Interviewer: The target is the protein with UniProt accession O67189: METTIFQFQKTFFTKPPKERVFVLHGEEQYLIRTFLSKLKEKYGENYTVLWGDEISEEEFYTALSETSIFGGSKEKAVVIYNFGDFLKKLGRKKKEKERLIKVLRNVKSNYVFIVYDAKLQKQELSSEPLKSVASFGGIVVANRLSKERIKQLVLKKFKEKGINVENDALEYLLQLTGYNLMELKLEVEKLIDYASEKKILTLDEVKRVAFSVSENVNVFEFVDLLLLKDYEKALKVLDSLISFGIHPLQIMKILSSYALKLYTLKRLEEKGEDLNKAMESVGIKNNFLKMKFKSYLKANSKEDLKNLILSLQRIDAFSKLYFQDTVQLLRDFLTSRLEREVVKNTSHGG

The starting nanobody is: QVQLQESGGGLVQPGGSLRLSCAASGFTFSDYEMSWVRQAPGEGREWVSSISSSGGYTYYADSVKGRFTIARDNVKNTLYLLMDSLKSDDTAVYYCAKEDYYWDESGYFDYWGQGTQVTVSS

Structure prediction before any mutation:
Amino acid sequence: METTIFQFQKTFFTKPPKERVFVLHGEEQYLIRTFLSKLKEKYGENYTVLWGDEISEEEFYTALSETSIFGGSKEKAVVIYNFGDFLKKLGRKKKEKERLIKVLRNVKSNYVFIVYDAKLQKQELSSEPLKSVASFGGIVVANRLSKERIKQLVLKKFKEKGINVENDALEYLLQLTGYNLMELKLEVEKLIDYASEKKILTLDEVKRVAFSVSENVNVFEFVDLLLLKDYEKALKVLDSLISFGIHPLQIMKILSSYALKLYTLKRLEEKGEDLNKAMESVGIKNNFLKMKFKSYLKANSKEDLKNLILSLQRIDAFSKLYFQDTVQLLRDFLTSRLEREVVKNTSHGG
Amino acid sequence: QVQLQESGGGLVQPGGSLRLSCAASGFTFSDYEMSWVRQAPGEGREWVSSISSSGGYTYYADSVKGRFTIARDNVKNTLYLLMDSLKSDDTAVYYCAKEDYYWDESGYFDYWGQGTQVTVSS
């Protein structure tokens, strides 16, 4: 079957279809992420994520296997990212594609969601294995919303909360965010909290409260919060980055780069080097970045930075050697650091 | 102000055909999925058919599949339901409904027309 994300979401959670395998794609990625968020909430512990660039062929087929005939009656939701990378690992052999199609056709107890981070072209949808999935499963498209429809969604959200937003304030917010639904959701929620008592939003108030992230969700915001030891906010931003489809290895690369630069700067300071010159020697030439790195140096001792580097190396090694989920390893790292801060703050009041 | 006006209902014999129309105004019609919903006497409302904003995807309840055809004209801002092979069970008031998406919720009907009566009797 072929359908829109609107229709699919309406029917799946009330009267799910007989099909078990679905391809999700489209230009409006926020709508796909909203569907997947509801799916995760529904399935809880039975919600499983597979990364096609990380998982072996055997692990993939094992995750799709039905065990309900012999063990349990509870269905799972299996969500697959980077399916194209998995297909590359299978290579061009016709037998391997036919095996994949046969396995996907025979999914009986579980639901399988193959998630793409873009709108697929007609040629891609007409190629195997997706051509076969269209026949025994479903193709779900999330088309781009118009600017007028996005404006009306934002207005409805404010109206739902009883907040009167001035027209120029609304237009400023829409232009500031570039009509990006993910960014708009975050900013609108902040503005609702701000205006919860007053029930009105003016242009000046929106300018003061709303923050432009014209680069969208930014890995550098996560790195900033982590290096300033705001682990609680860092955890929230990490979840948003993963939900937005940022690959964990990109996060690890940027964080590791910053940690190594900071450690080098600590060593150069101990040798008596001028800090501005030292920063330029590690590629930090922009005045804004210099200001940020000064803040990171103030927040972190040399020993803090050494321990961070070692932790990142362990996360990278565990991801590669044991095929463990990099996202979960990052979450565990941040949770451990947050718990350490709590114990430190309470043990001395005592 | 959103307005939806249905027309084209009437009395028809079993096996007959009707074409319903819905004139839409007060919103950007081509941006929204549209639906037909019906209500038989003494019954709750039953979803009949939906069409995507572009018209590229159509959906039907099992009870009408193969007999009804939904269409839209985004130039004239008009929604259609072509009903063929009508049965007595199709007797109902037929409503045109505007669908919407709401942040973290599935689609819902936020505006309805007045309805047009379809009666199938011998």
């Amino acid at each position: 079957m072929e359908t829109t994300i609107f229709q699919f979401q309406k029917t799946f959670f009330t009267k799910p279809p007989k099909e078990r395998v679905f391809v999700l794609h489209g230009e409006e990625q926020y709508l796909i992420r909203t569907f997947l968020s509801k799916l995760k909430e529904k399935y809880g512990e039975n919600y499983t994520v597979l990364w096609g660039d990380e998982i072996s062929e055997e692990e993939f087929y094992t995750a799709l296997s039905e065990t309900s005939i012999f063990g349990g009656s509870k269905e799972k939701a299996v969500v697959i990212y980077n399916f194209g990378d998995f297909l590359k690992k299978l290579g061009r052999k016709k037998k391997e594609k036919e095996r994949l199609i046969k396995v996907l056709r025979n999914v009986k107890s579980n639901y399988v969601f193959i998630v793409y981070d873009a709108k697929l072209q007609k040629q891609e949808l007409s190629s195997e294995p997706l051509k076969s999935v269209a026949s025994f499963g479903g193709i779900v498209v999330a088309n781009r919303l118009s600017k007028e429809r996005i404006k009306q969604l934002v207005l409805k959200k404010f109206k739902e909360k009883g907040i009167n937003v001035e027209n120029d304030a609304l237009e400023y917010l829409l232009q500031l965010t570039g009509y990006n639904l993910m960014e708009l959701k975050l900013e609108v929620e902040k503005l609702i909290d701000y205006a919860s008592e007053k029930k009105i939003l003016t242009l000046d108030e929106v300018k003061r409260v709303a923050f432009s992230v014209s680069e969208n969700v930014n890995v550098f915001e996560f790195v900033d919060l982590l290096l300033l030891k705001d682990y609680e906010k860092a955890l929230k931003v990490l979840d948003s980055l993963i939900s937005f489809g940022i690959h964990p290895l990109q996060i690890m690369k940027i964080l590791s780069s910053y940690a190594l630069k900071l450690y080098t700067l600590k060593r150069l300071e101990e040798k008596g080097e001028d800090l501005n010159k030292a920063m330029e020697s590690v590629g930090i030439k922009n005045n804004f970045l210099k200001m940020k790195f000064k803040s990171y140096l103030k927040a972190n001792s040399k020993e803090d930075l050494k321990n961070l580097i070692l932790s990142l190396q362990r996360i990278d090694a565990f991801s590669k050697l044991y095929f463990q989920d990099t996202v979960q390893l990052l979450r565990d790292f941040l949770t451990s650091r947050l718990e350490r801060e709590v114990v430190k703050n309470t043990s001395h009041g005592g | 102000q959103v307005q939806l006006q249905e027309s084209g209902g009437g009395l028809v014999q079993p096996g007959g055909s009707l074409r319903l129309s819905c004139a839409a105004s007060g919103f950007t019609f081509s941006d929204y999925e549209m639906s037909w919903v019906r209500q038989a006497p003494g019954e709750g409302r039953e979803w009949v058919s939906s069409i995507s904003s572009s018209g590229g995807y159509t959906y039907y309840a099992d009870s009408v599949k193969g007999r009804f055809t939904i269409a839209r004209d985004n130039v004239k801002n008009t929604l259609y339901l072509l009903m063929d092979s009508l049965k007595s069970d199709d007797t109902a008031v037929y409503y045109c409904a505007k669908e919407d998406y709401y942040w973290d919720e599935s689609g819902y009907f936020d505006y309805w027309g007045q309805g047009t009566q379809v009666t199938v009797s011998s």

Designer: Every structure and outcome here comes from computation rather than from measurement.

Interviewer: The first mutant is D31S+S50Y+S53D+Y102S+E105Y, numbered sequentially along the chain. What happens?

Designer: The starting design has no reliable placement, so its contacts are unknown. Computed binding goes up, and this mutant becomes the current lead. In CDR3, Tyr105 lies against target Tyr30, Leu31, Leu153 and Leu181 and hydrogen-bonds to the Leu181 backbone. Tyr50 in CDR2 hydrogen-bonds to target Thr4, and the backbone of Ser31 in CDR1 to target Arg149. A ring plausibly suits that leucine-rich patch better than glutamate, but no single mutation can be credited.

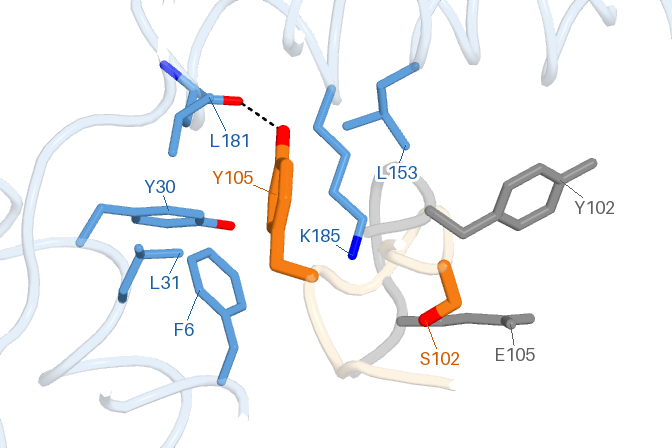
E105Y and Y102S near target Tyr30, Leu31, Leu153 and Leu181, with the old binder laid onto the new pose, old side chains gray, new ones orange and target residues blue. Only one of the repeated predictions is pictured each time, with dashes for its possible hydrogen bonds; the text counts only contacts that most of the models share.

Interviewer: What about S31E+Y50Q+Y57R+Y59T+Y101I?

Designer: Ser31 and Tyr50 make the bonds just described. In CDR2, Tyr57 rests on target Thr3, Thr4 and Val141, and Tyr59 on target Met1, Thr3, Gln7 and Thr11. Tyr101 in CDR3 meets target Phe6, Leu145 and Arg149. Predicted binding is reduced, and the placement becomes uncertain. Removing so many rings probably costs too much packing surface.

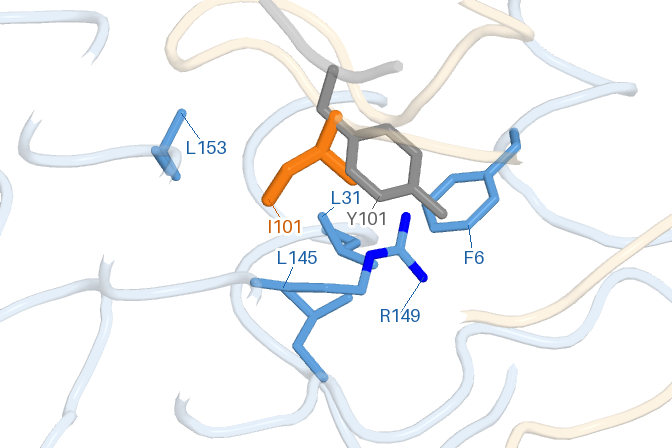
Y101I beside target Phe6, Leu145 and Arg149.

Interviewer: How does S31Q+Y50E+T58H+W103V fare?

Designer: Besides Ser31 and Tyr50, it replaces CDR2's Thr58, which grazes target Glu2, and CDR3's Trp103, which lies against target Leu153, Val154, Lys157, Lys185 and Val188 and hydrogen-bonds to Glu189. It is a poorer predicted binder, with no dependable pose. Valine cannot span the surface tryptophan covers, though the other mutations may contribute.

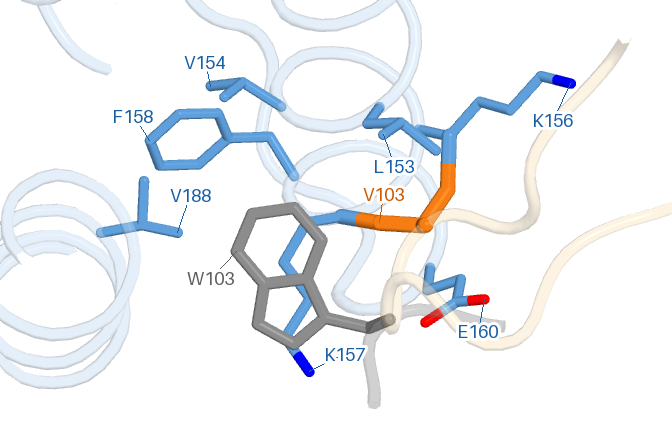
W103V among target Leu153, Val154, Lys157 and Val188.

Interviewer: And E33D+Y50S+S102D+Y105F+Y108S?

Designer: Glu33 in CDR1 forms a salt bridge with target Arg149. In CDR3, Ser102 brushes target Leu153 and Tyr108 hydrogen-bonds to target Lys156. Tyr50 sits on target Thr4 and Gln7, and Tyr105 on the leucine-rich patch. Predicted binding is improved, making this the current lead.

Phe105 keeps the patch, adds target Phe6 and Leu145, and bonds through its backbone to target Gln9. Tyr59 gains hydrogen bonds to target Thr4, and Trp103 reaches target Leu181. The other new residues touch little or nothing, and binder Asp110 loses its salt bridge to target Lys156. Better nonpolar packing may outweigh the lost polar contacts.

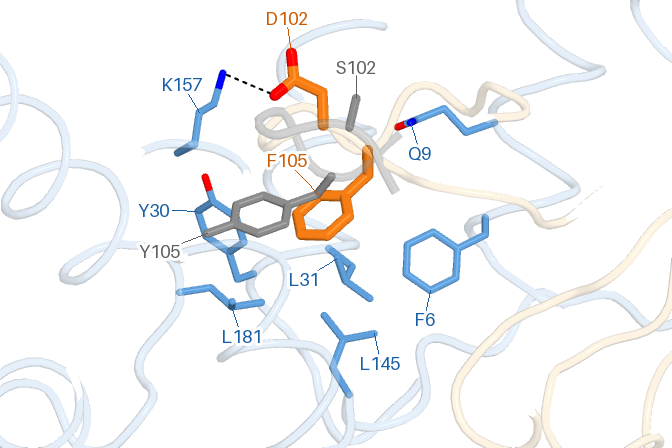
Y105F and S102D with target Phe6, Gln9, Tyr30, Leu31 and Lys157.

Interviewer: What does D33E+Y57S do?

Designer: Asp33 only skims target Phe6, while Tyr57 hydrogen-bonds to target Glu2 and covers Thr3, Thr4 and Val141. Predicted binding is essentially unchanged, so the current lead stays. Glu33 meets target Thr4, and Ser57 hardly reaches target Lys119. Binder Tyr59 loses its bonds to target Thr4, but binder Trp47 settles on target Thr3 and Gln7, which may compensate.

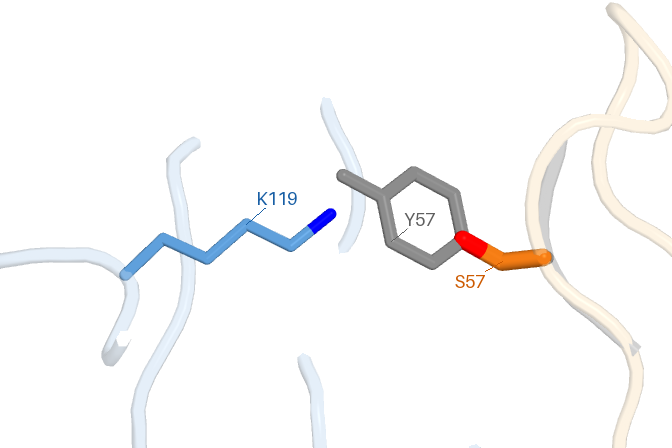
Y57S near target Lys119, with the old binder laid onto the new pose.

Interviewer: How about D33E+G107A?

Designer: Asp33 has that same faint contact, and Gly107 in CDR3 has no consistent partner. Computed binding goes down, leaving no trustworthy pose. Since D33E is tolerated alongside Y57S, suspicion falls on the alanine. Glycine may permit a loop shape that a methyl group hinders.

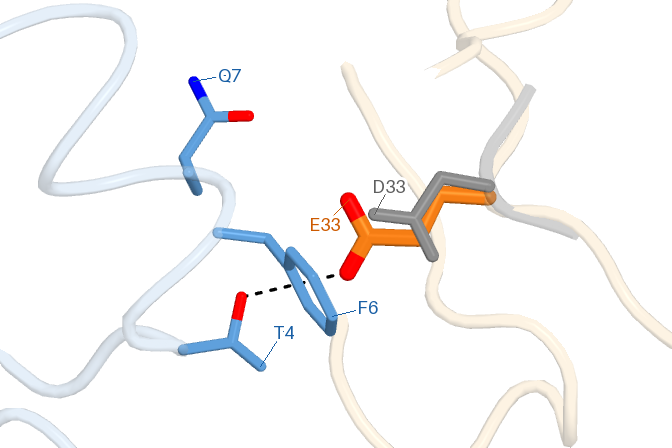
D33E beside target Thr4, Phe6 and Gln7.

Interviewer: What happens with Y32H?

Designer: Tyr32 in CDR1 leans on target Arg149. The mutation is computed to be unfavorable, and the binder has no clear placement. Here the effect belongs to one position. The smaller, more polar histidine probably offers the arginine a poorer surface to lie against.

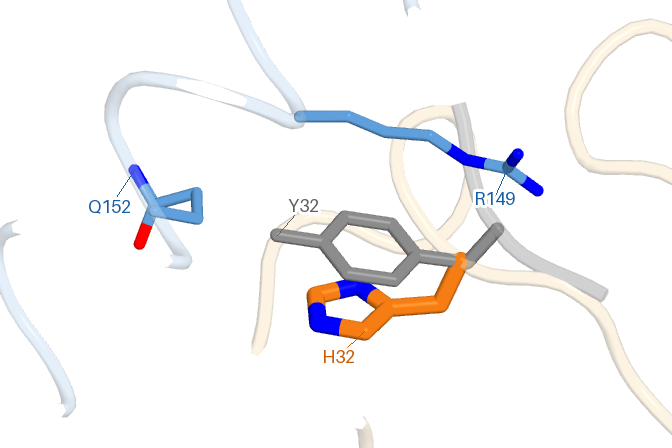
Y32H near target Arg149 and Gln152.

Interviewer: And Y101H+S108D?

Designer: Tyr101 contacts target Phe6 and Arg149, while Ser108 has no lasting contact. This is a far poorer predicted binder, with no reliable pose to inspect. Histidine may pack less well on target Phe6, or another aspartate may disturb an already acidic CDR3. The two effects cannot be separated.

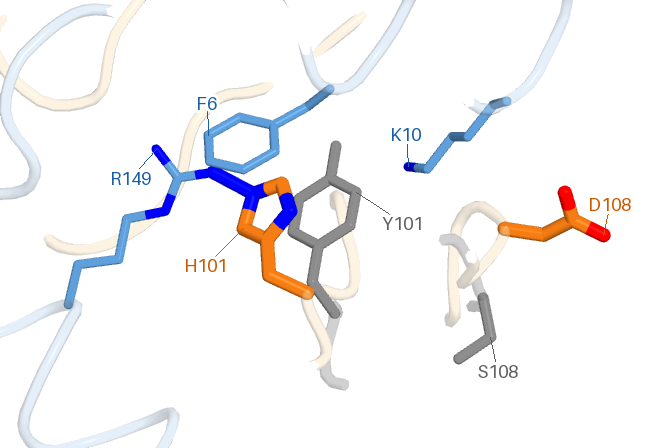
Y101H and S108D with target Phe6, Lys10 and Arg149.

Interviewer: What comes of Y59H+F105L?

Designer: Tyr59 hydrogen-bonds to target Thr3 and Thr4 and touches Gln7. Phe105 lies against target Phe6, Tyr30, Leu31, Leu145, Leu153 and Leu181. Computed binding goes up sharply, and this becomes the current lead.

His59 keeps the bond to target Thr3 and the contact with Gln7. Leu105 now sits against target Phe6, Gln9, Thr34 and Phe35. Binder Tyr101 gains a hydrogen bond to target Lys10 and a backbone bond to target Arg149. The smaller, branched leucine may let CDR3 seat better, although His59 could share the credit.

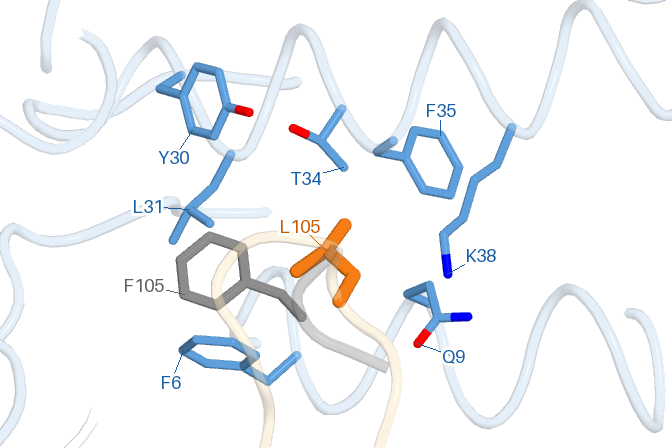
F105L among target Phe6, Gln9, Tyr30, Leu31, Thr34 and Phe35.

Interviewer: How does S50Y fare?

Designer: Ser50 now hydrogen-bonds to target Gln7. Predicted binding is probably reduced, so serine stays. Tyr50 bonds to target Thr4 and rests on Gln7, but His59 loses its packing on target Thr3, and Tyr101 its bond to target Lys10. Tyrosine here is part of an earlier favorable mutant, so any penalty may come from its bulk shifting these particular neighbors.

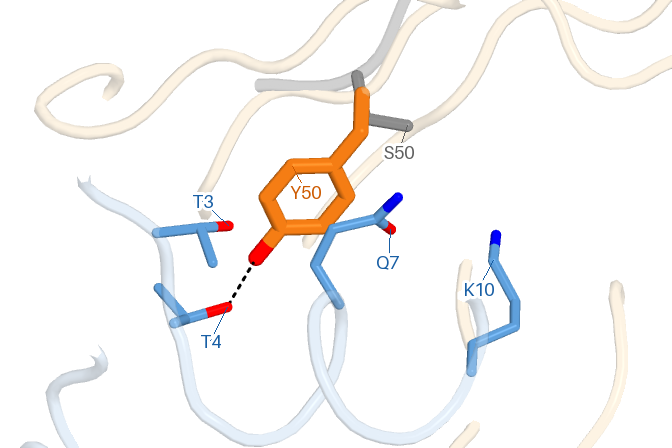
S50Y beside target Thr3, Thr4, Gln7 and Lys10.

Interviewer: What about H59Y+Y101F?

Designer: His59 bonds to target Thr3, while Tyr101 touches target Phe6 and bonds to Lys10 and Arg149. The pair is computed to be unfavorable. Tyr59 regains its bonds to target Thr4, and Phe101 spreads over target Phe6, Leu145, Arg149 and Leu153 without the tyrosine's hydrogen bonds. Binder Asp102 also loses a salt bridge to target Lys157. The Tyr101 hydroxyl may matter more than extra packing, or histidine may simply suit position 59 better.

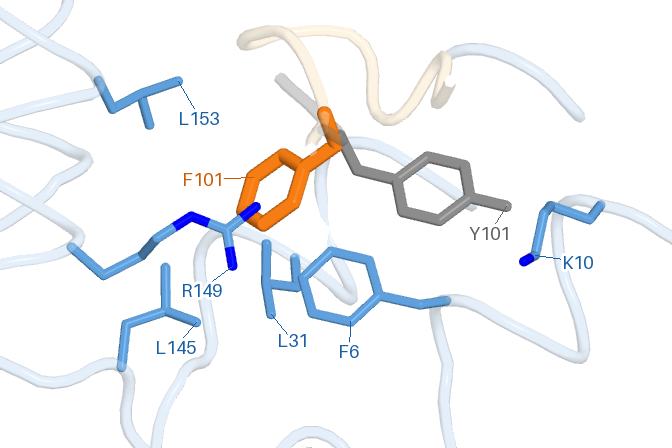
Y101F with target Phe6, Lys10, Leu145, Arg149 and Leu153.

Interviewer: And L105F+G107A?

Designer: Leu105 nestles against target Phe6, Gln9, Thr34 and Phe35, and Gly107 still has no stable contact. Computed binding goes down steeply. Phe105 returns to the patch around target Tyr30 and Leu31, and Ala107 presses on target Lys10. Tyr101 loses its hydrogen bonds, and Asp102 switches from target Lys157 to Lys156. Either the ring or the added methyl could be displacing the loop.

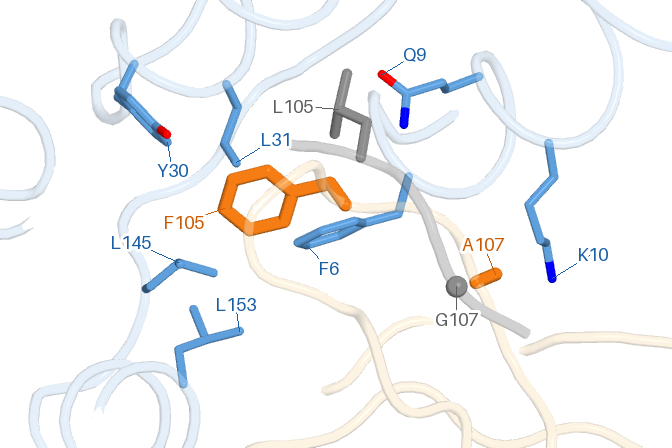
L105F and G107A near target Phe6, Lys10, Tyr30 and Leu31.

Interviewer: What does D104E do?

Designer: Asp104 in CDR3 bonds through its backbone to target Lys38. Predicted binding is about the same, and aspartate is kept. Glu104 preserves that bond and adds a salt bridge to target Lys157, but it also approaches the negative target Glu189, and Tyr101 loses its bond to target Lys10. The gains and losses plausibly cancel.

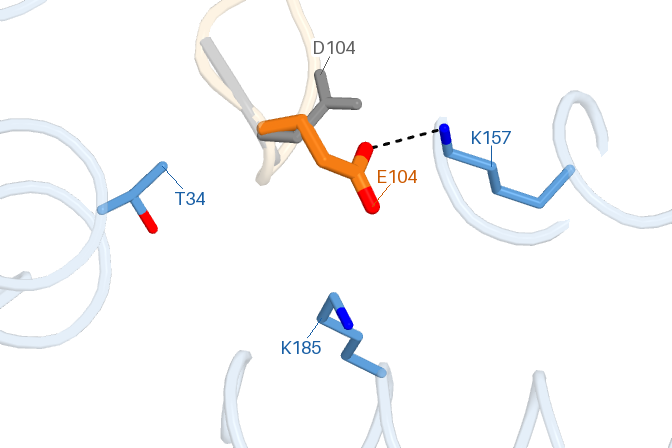
D104E with target Thr34, Lys157 and Lys185.

Interviewer: How about S52H+D62R+G107A?

Designer: Ser52 in CDR2 grazes target Thr4, while framework Asp62 and Gly107 have no regular partners. The mutant is a much poorer predicted binder. His52 only brushes target Thr4 and Asn143, and Arg62 brings positive charge near target Lys18. Ala107 again meets target Lys10 as Tyr101 loses its hydrogen bonds. That repetition suggests the methyl interferes, though charge repulsion may add to the damage.

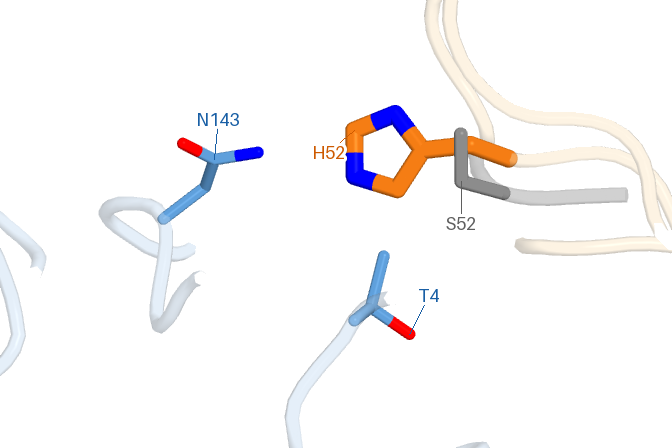
S52H near target Thr4 and Asn143.

Interviewer: Which design is best overall?

Designer: The lead that emerges from Y59H+F105L. Relative to the start it carries D31S+E33D+S53D+Y59H+Y102D+E105L+Y108S, with position 50 back to serine. It is a far better predicted binder, and its modelled interface is moderately confident.

Its sequence is: QVQLQESGGGLVQPGGSLRLSCAASGFTFSSYDMSWVRQAPGEGREWVSSISDSGGYTHYADSVKGRFTIARDNVKNTLYLLMDSLKSDDTAVYYCAKEDYDWDLSGSFDYWGQGTQVTVSS

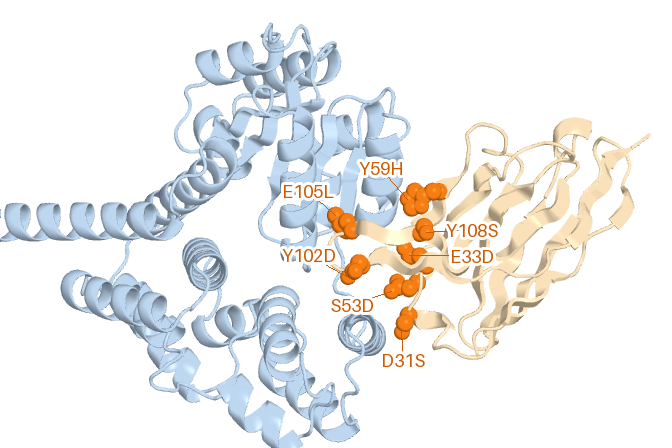
The whole final complex, with the target pale blue, the binder pale orange and side chains that differ from the start as orange spheres.

Interviewer: What does this target want from a binder?

Designer: The predictions favor a CDR3 with a nonpolar core: a large aromatic Trp103 against target Val154, Lys157, Leu184, Lys185 and Val188, a compact Leu105 against target Phe6, Thr34 and Phe35, and Tyr101, which both touches target Phe6 and hydrogen-bonds to Lys10. Around that core, the binder's acidic Glu99, Asp100 and Asp102 pair with target Lys10, Lys156 and Lys157, respectively.

Elsewhere they favor Tyr32 against target Arg149, with polar His59 and probably a small Ser50 facing target Thr3 and Gln7. Binder positions 57 and 104 appear more forgiving.

They argue against histidine at binder position 32 and, on the evidence of combined mutations, against replacing Tyr101 or Trp103, restoring a ring at 105, or placing positive charge near target Lys18. They also favor keeping Gly107: although it makes no steady contact, every mutant with alanine there is a poorer predicted binder.